Mutating a nanobody against a response regulator domain

The starting design was a nanobody that sat against a helix of a response regulatory domain-containing protein, using its CDR loops and part of its framework.

Target: MRKILAVDDDKDILEVLQFILEDSGYQVDTLSDGHQLFECLNNSLPDLILMDIMLNGLDGRDLCKNVKLNIKTHSIPVIMISASHTISDVLKQDCAPDDFLAKPFDINILLNKIQRQFAA

Starting design: QVQLQESGGGLVQAGGSLRLSCAASGSNVSNGVMGWYRQAPGKEREFVAAITGSGYAMYADSVKGRFTISRDNAKNTVYLQMNSLKPEDTAVYYCAVLIKGDIPTNYWGQGTQVTVSS

Co-folded model of the target and the binder:
């Protein structure tokens, strides 16, 4: 069973993502406080990370960069989720994410992007 | 253990409306995510809508603006108001509940048939 870590400061979004992704056969862990990301990763490595760009007090793009620079975590696919037109800024950063998705997003598009990361 | 009972399905003409209900029994349902999936003949089951215990709702793009999900936590019941129905909405509609930490975490109803004639 593949494990997905979903990082978003909105608890309602995390609960709905868990509902949908667990129905699709994934194990889902949620994290609402991005400051705890690397403690979480040190305890357990997911097979994929869903990460919101706008995390209260943090920028998910910086967290993604740090995931991709870390020898223990750099191979974990990261899909960035953006509520806005910041997708071009994501593409300009070192250690860019493996994919991105604009909010509001279609659930089927999210599931397809996840499937593609696991099929590679 | 959670049991789910859907009701409100039936036959309706295109452009019409139906309201589905799903009553849940069991502990901790009020804290769970409740929602609806549907399966048309020969197709995979697909997500329709979900609502959290706090009332945050999310919809599939194909139903957004036409369907409204709501819940009554006192009755442990979720509703799906389906307006402007189209023939492509024809499916068996399944109620689902996710309760984090429970085993199993996902619970399913038996389904209710919705048929939209042109």
């Amino acid at each position: 069973m593949r494990k997905i870590l979903a990082v978003d400061d909105d608890k309602d979004i995390l609960e709905v993502l868990q509902f949908i992704l667990e129905d699709s056969g994934y194990q889902v862990d949620t994290l609402s406080d991005g400051h705890q990301l690397f403690e979480c990763l040190n305890n357990s490595l997911p097979d994929l990370i869903l990460m919101d760009i706008m995390l209260n007090g943090l920028d998910g793009r910086d967290l993604c960069k740090n995931v991709k620079l870390n020898i223990k975590t750099h191979s974990i696919p990261v899909i960035m989720i953006s509520a806005s037109h910041t997708i071009s800024d994501v593409l300009k950063q070192d250690c860019a994410p493996d994919d991105f998705l604009a909010k509001p997003f279609d659930i089927n598009i999210l599931l397809n992007k996840i499937q593609r990361q696991f099929a590679a | 253990q959670v049991q789910l009972q859907e009701s409100g399905g039936g036959l309706v003409q295109a452009g019409g409306s139906l309201r589905l209900s799903c009553a849940a029994s069991g502990s901790n349902v009020s804290n769970g995510v409740m929602g609806w999936y549907r399966q048309a003949p020969g197709k995979e089951r697909e997500f329709v809508a979900a609502i959290t215990g706090s009332g945050y709702a999310m919809y599939a793009d194909s139903v957004k603006g036409r369907f409204t999900i709501s819940r009554d936590n006192a009755k442990n019941t979720v509703y799906l108001q389906m307006n402007s129905l189209k023939p492509e909405d024809t499916a068996v509609y399944y109620c689902a509940v996710l309760i984090k930490g429970d085993i199993p975490t996902n619970y399913w109803g038996q389904g209710t048939q919705v048929t939209v004639s042109s």

Numbering is sequential along each chain. All structures and binding effects here are a model's presumably reasonable guesses, not measurements.

The binder's Val33, Tyr37, Phe47, Ala50, Ala96 and Leu98 surrounded the target's Phe19. On one side, CDR2 hydrogen-bonded to target Asp12 and covered Ile13 and Val16. On the other, framework residues Tyr37, Arg45 and Trp108 met target Asp23.

1. The first design changed serine 54 to tyrosine and lysine 100 to arginine. Ser54 in CDR2 had hydrogen-bonded to target Asp12, while Lys100 in CDR3 grazed target Gln18 and Thr30. This was a far poorer predicted binder, with no reliable placement on the target. Losing the serine's bond may have mattered, but the two effects could not be separated.

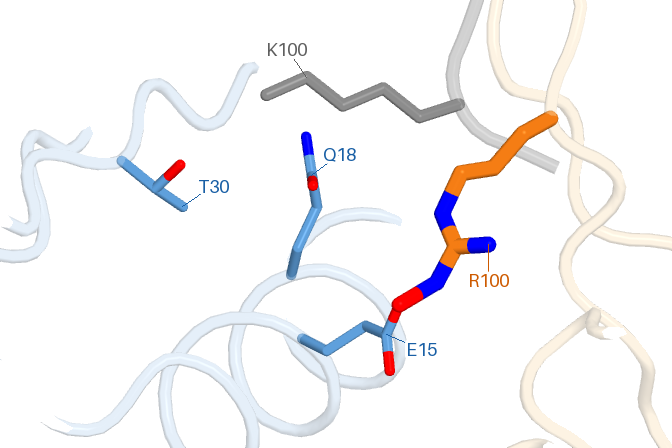
Lysine 100 to arginine near target Glu15, Gln18 and Thr30, with the old side chain gray, the new one orange and target residues blue. These views use one predicted model apiece and draw its polar contacts as dashes; the text follows the consensus of the predictions, so the two can differ.

2. Next came asparagine 28 to aspartate in CDR1 and asparagine 106 to threonine in CDR3. Asn28 had no lasting target contact, and Asn106 only brushed target Glu22 and Asp23. The modelled interface improved, and this became the working design. Neither new residue touched the target consistently, so contacts did not explain the gain.

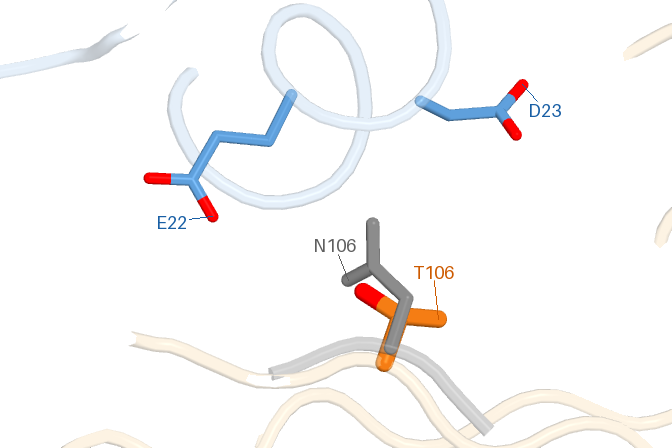
Asparagine 106 to threonine, with target Glu22 and Asp23.

3. Valine 33 to isoleucine was paired with serine 54 to arginine. Val33 in CDR1 had rested against target Glu15 and Phe19, and Ser54 bonded to Asp12. The pair was predicted to be deleterious. Ile33 additionally reached target Val16, and Arg54 formed salt bridges with Asp12 and Glu15. These apparently failed to compensate for extra bulk or the loss of the serine, though either mutation could have been responsible.

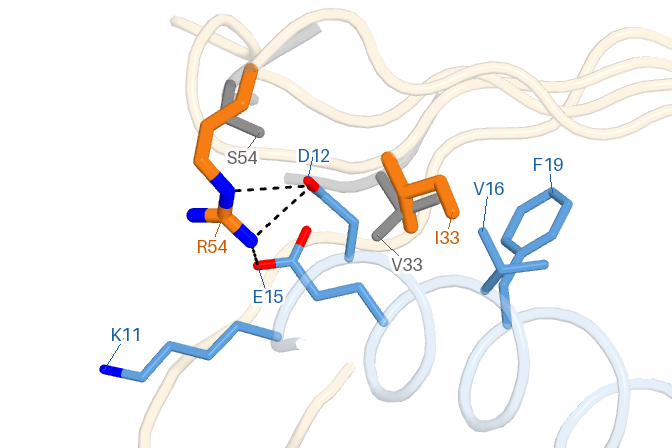
Valine 33 to isoleucine and serine 54 to arginine, with target Asp12, Glu15, Val16 and Phe19.

4. This design combined glycine 35 to proline with valine 97 to aspartate, both at residues that only skimmed target Phe19. The modelled interface deteriorated. Pro35 now pressed against Phe19 while Asp97 remained peripheral, but binder Tyr37 and Ala50 lost their packing on that ring, and Tyr37 its packing on Asp23. New hydrogen bonds to target Asp23, Asp106 and Asn108 suggested a shifted binder, at the expense of the central fit.

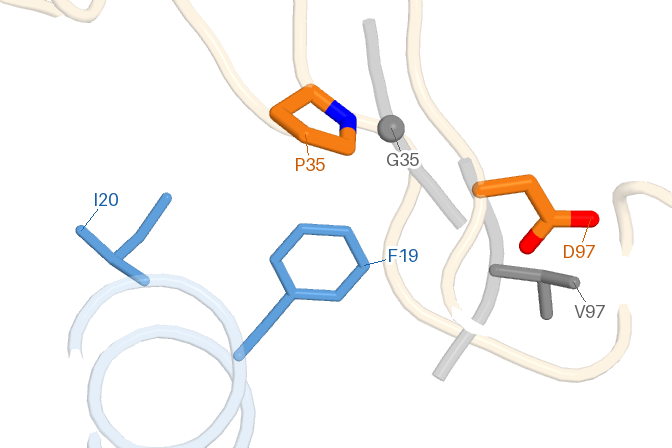
Glycine 35 to proline and valine 97 to aspartate, with target Phe19 and Ile20.

5. In CDR2, the mutations were alanine 50 to threonine and tyrosine 56 to arginine. Ala50 had touched target Phe19, and Tyr56 lay across Asp12, Ile13 and Val16. Together they were predicted to destabilize the complex severely, and no dependable binding mode emerged. Crowding at Phe19 or a charge over nonpolar surface could each account for that.

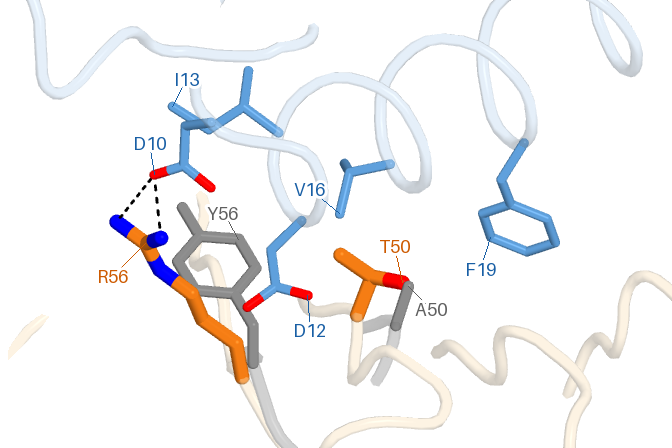
Tyrosine 56 to arginine and alanine 50 to threonine, with target Asp12, Ile13, Val16 and Phe19.

6. Tyrosine 56 to leucine, alone, replaced the ring covering target Asp12, Ile13 and Val16. The result was a poorer predicted binder. Leu56 reached only Asp12, suggesting that hydrophobic character was insufficient without the ring's length and breadth.

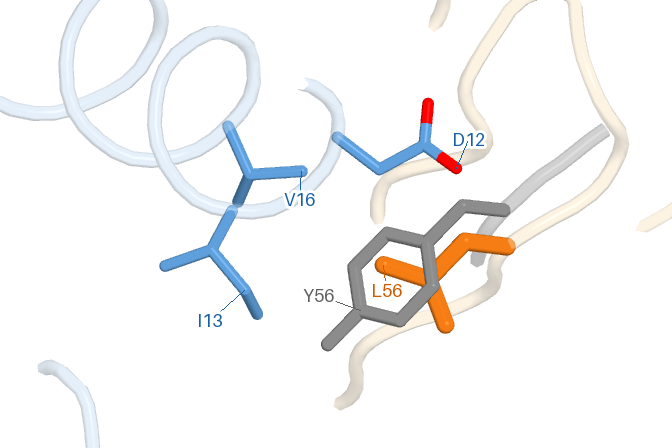
Tyrosine 56 to leucine, with target Asp12, Ile13 and Val16.

7. Alanine 96 to glutamate altered a CDR3 residue lying against target Phe19. It was predicted to be strongly deleterious, leaving the nanobody's position uncertain. A larger, charged side chain probably fitted badly beside that ring, with acidic target Asp23 also nearby.

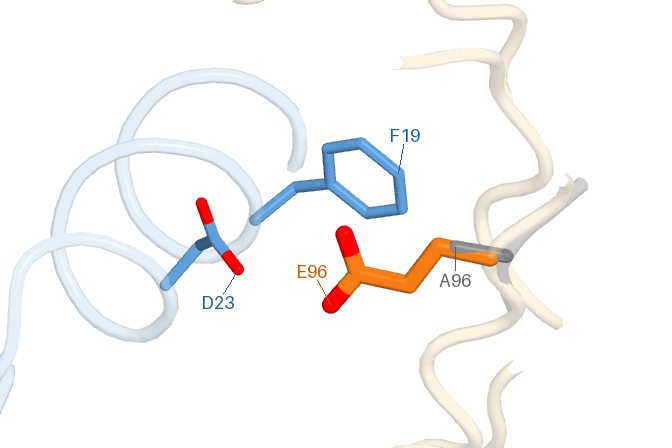
Alanine 96 to glutamate, with target Phe19 and Asp23.

8. With tyrosine 56 to lysine, a flexible, positive side chain replaced the ring over target Asp12, Ile13 and Val16. The modelled interface deteriorated sharply, and no credible arrangement remained. Any attraction to Asp12 seemingly could not replace coverage of the two nonpolar residues.

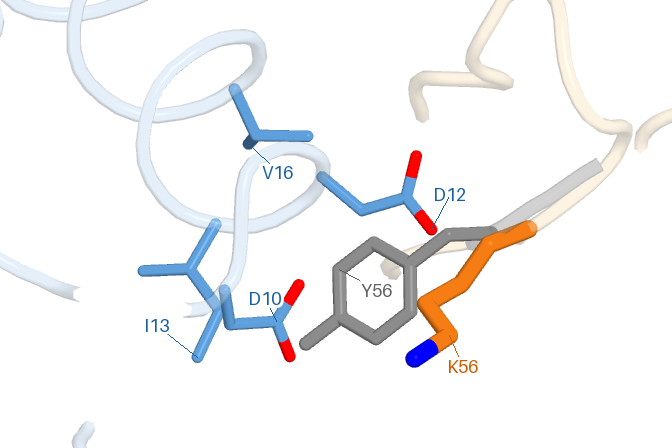
Tyrosine 56 to lysine, with target Asp10, Asp12, Ile13 and Val16.

9. Alanine 96 to phenylalanine put a ring where a methyl group had met target Phe19. This design was a much poorer predicted binder. Phe96 did contact Phe19, as did binder Thr106, and hydrogen bonds appeared to target Asp23 and Asn108. However, binder Val33 and Ala50 lost Phe19, and Leu98 lost target Gln18. Taken with the glutamate result, this suggested that position 96 had little spare room.

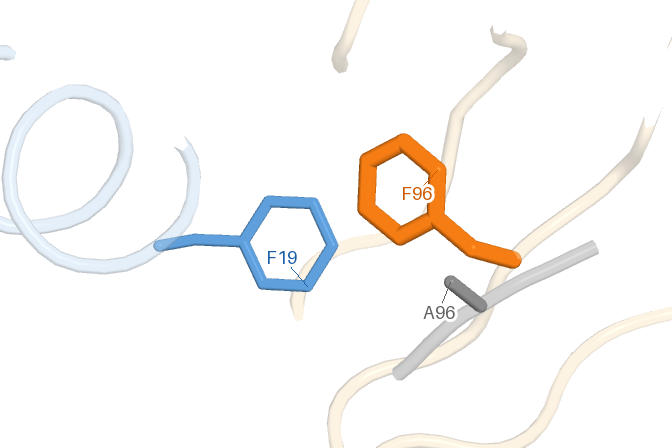
Alanine 96 to phenylalanine, with target Phe19.

10. Methionine 58 to phenylalanine changed a CDR2 residue that touched target Val16, Phe105 and Ile107 in the working design. The mutation was predicted to stabilize the complex and was carried forward. Phe58 kept Val16 and Phe105 and gained Ile20, although both it and binder Phe47 lost contact with Ile107. A rigid ring plausibly filled this hydrophobic patch better than flexible methionine.

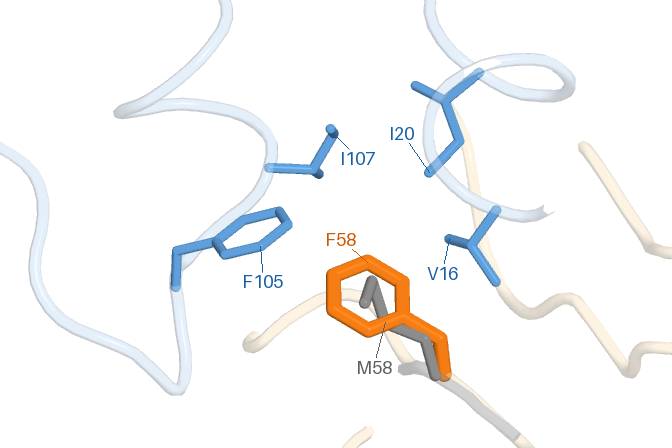
Methionine 58 to phenylalanine, with target Val16, Ile20, Phe105 and Ile107.

11. Serine 54 to alanine removed the hydroxyl that bonded to target Asp12. Predicted binding was far poorer, and the model could not place the nanobody with confidence. Since alanine adds no bulk, this pointed to the hydrogen bond itself as important.

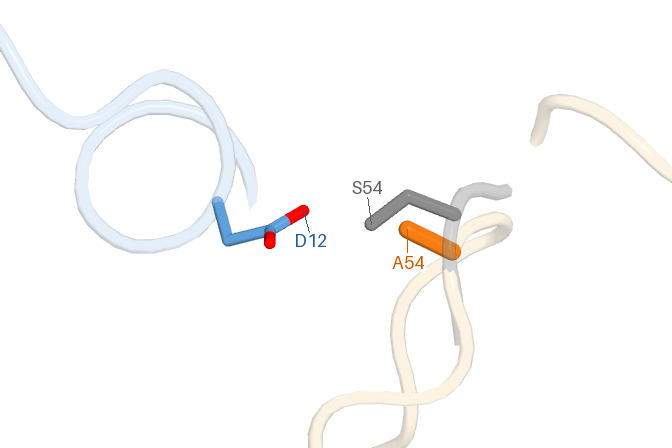
Serine 54 to alanine, with target Asp12.

12. Serine 54 to lysine exchanged that same hydroxyl for a positive charge near target Asp12. This was predicted to be highly deleterious, with no trustworthy docking. As the earlier arginine design also suggested, a long basic side chain seemed a poor substitute for a short hydrogen-bond donor.

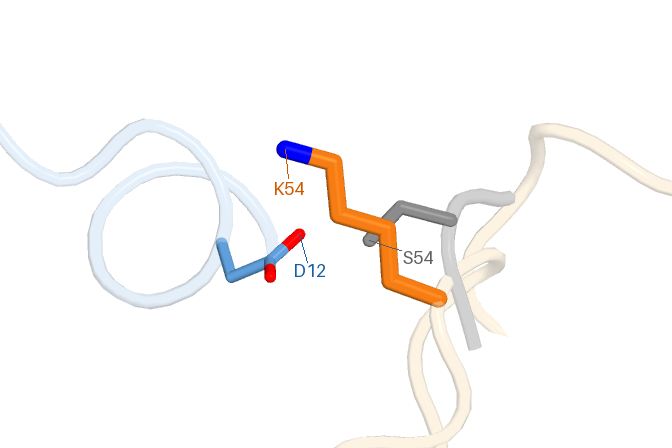
Serine 54 to lysine, with target Asp12.

13. Threonine 52 to serine removed a methyl group from a CDR2 residue that both packed against and hydrogen-bonded to target Asp12. The modelled interface deteriorated greatly. Yet Ser52 kept both interactions, and binder Phe47 regained target Ile107, so contacts did not explain the drop. Threonine's branching may have helped hold the loop in shape.

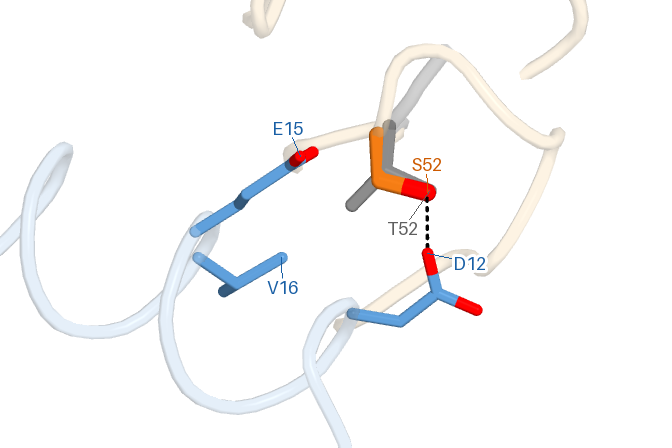
Threonine 52 to serine, with target Asp12, Glu15 and Val16.

14. Serine 54 to tyrosine was combined with tyrosine 56 to histidine, altering both the bond to target Asp12 and the cover over Ile13 and Val16. The pair was predicted to destabilize the complex heavily, and no convincing orientation was found. Both positions had been sensitive on their own, so either mutation might have sufficed.

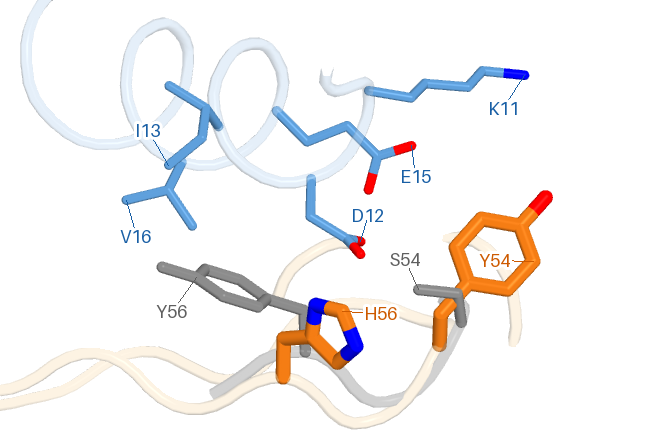
Tyrosine 56 to histidine and serine 54 to tyrosine, with target Asp12, Ile13, Glu15 and Val16.

15. Glycine 32 to aspartate changed a CDR1 residue with no persistent target contact. It gave a better predicted binder, which became the working design. Asp32 also stayed clear of the target, but target Glu15 changed partners, leaving binder Val33 and Lys100 for packing with Thr52 and a hydrogen bond to the Gly53 backbone. The benefit was probably indirect, perhaps through loop shape or by steering Glu15 toward CDR2.

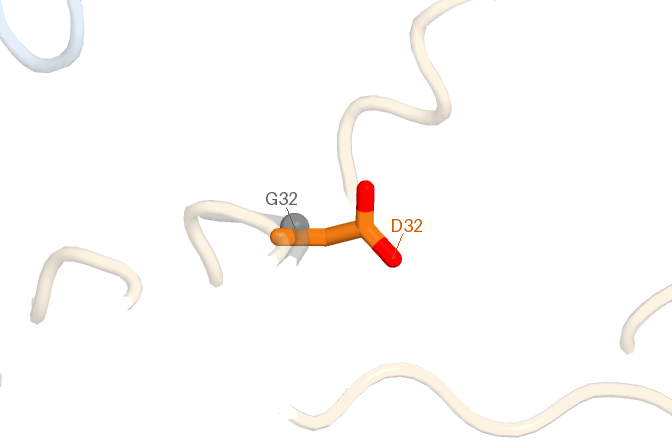
Glycine 32 to aspartate, with no target residue close enough to be drawn.

16. Valine 33 to aspartate came with proline 104 to histidine. Val33 had packed against target Phe19, while Pro104 in CDR3 lightly touched target Gln18 and Glu22. The combination was predicted to be severely deleterious, and the complex had no well-defined geometry. An acid between Phe19 and Glu15 was a plausible cause, though the proline's loss may have contributed.

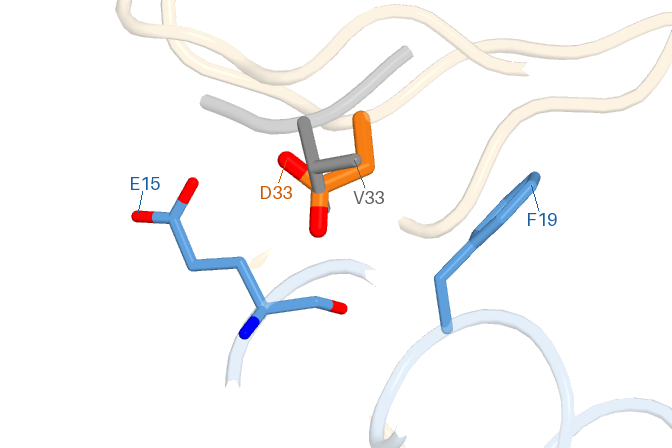
Valine 33 to aspartate, with target Glu15 and Phe19.

The best overall was design 15, carrying asparagine 28 to aspartate, glycine 32 to aspartate, methionine 58 to phenylalanine and asparagine 106 to threonine. It was a far better predicted binder than the start, with a confidently modelled interface.

Final design: QVQLQESGGGLVQAGGSLRLSCAASGSDVSNDVMGWYRQAPGKEREFVAAITGSGYAFYADSVKGRFTISRDNAKNTVYLQMNSLKPEDTAVYYCAVLIKGDIPTTYWGQGTQVTVSS

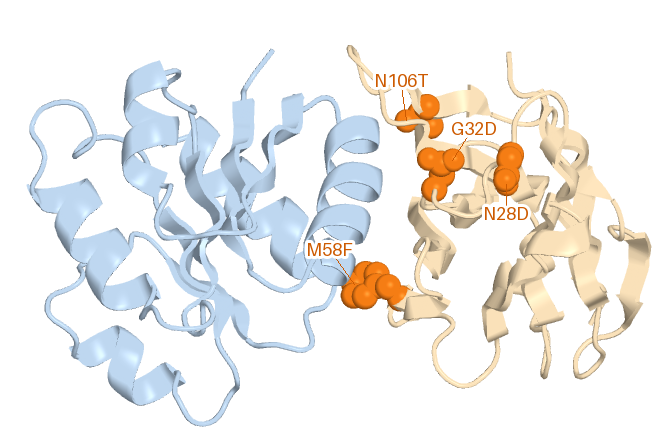
The final complex, with the target pale blue, the binder pale orange and side chains that differ from the start as orange spheres.

For this target, the predictions favored a snug, largely nonpolar pocket around its Phe19, with small residues at binder positions 35, 50 and 96 and valine at 33, although only 96 was tested alone. They favored binder Thr52 and Ser54 donating hydrogen bonds to target Asp12, and aromatic rings at 56 and 58 (tyrosine and phenylalanine) covering target Ile13, Val16, Ile20 and Phe105. Binder Tyr37, Arg45 and Trp108 met target Asp23, and Phe47 lay on the hydrophobic patch, but none was varied. Away from direct contact, aspartate at binder position 32 was favored.

The predictions argued against adding bulk or charge around target Phe19, giving up the binder's tyrosine at 56 or threonine at 52, and replacing its serine at 54 with a long basic residue merely because the target surface was acidic.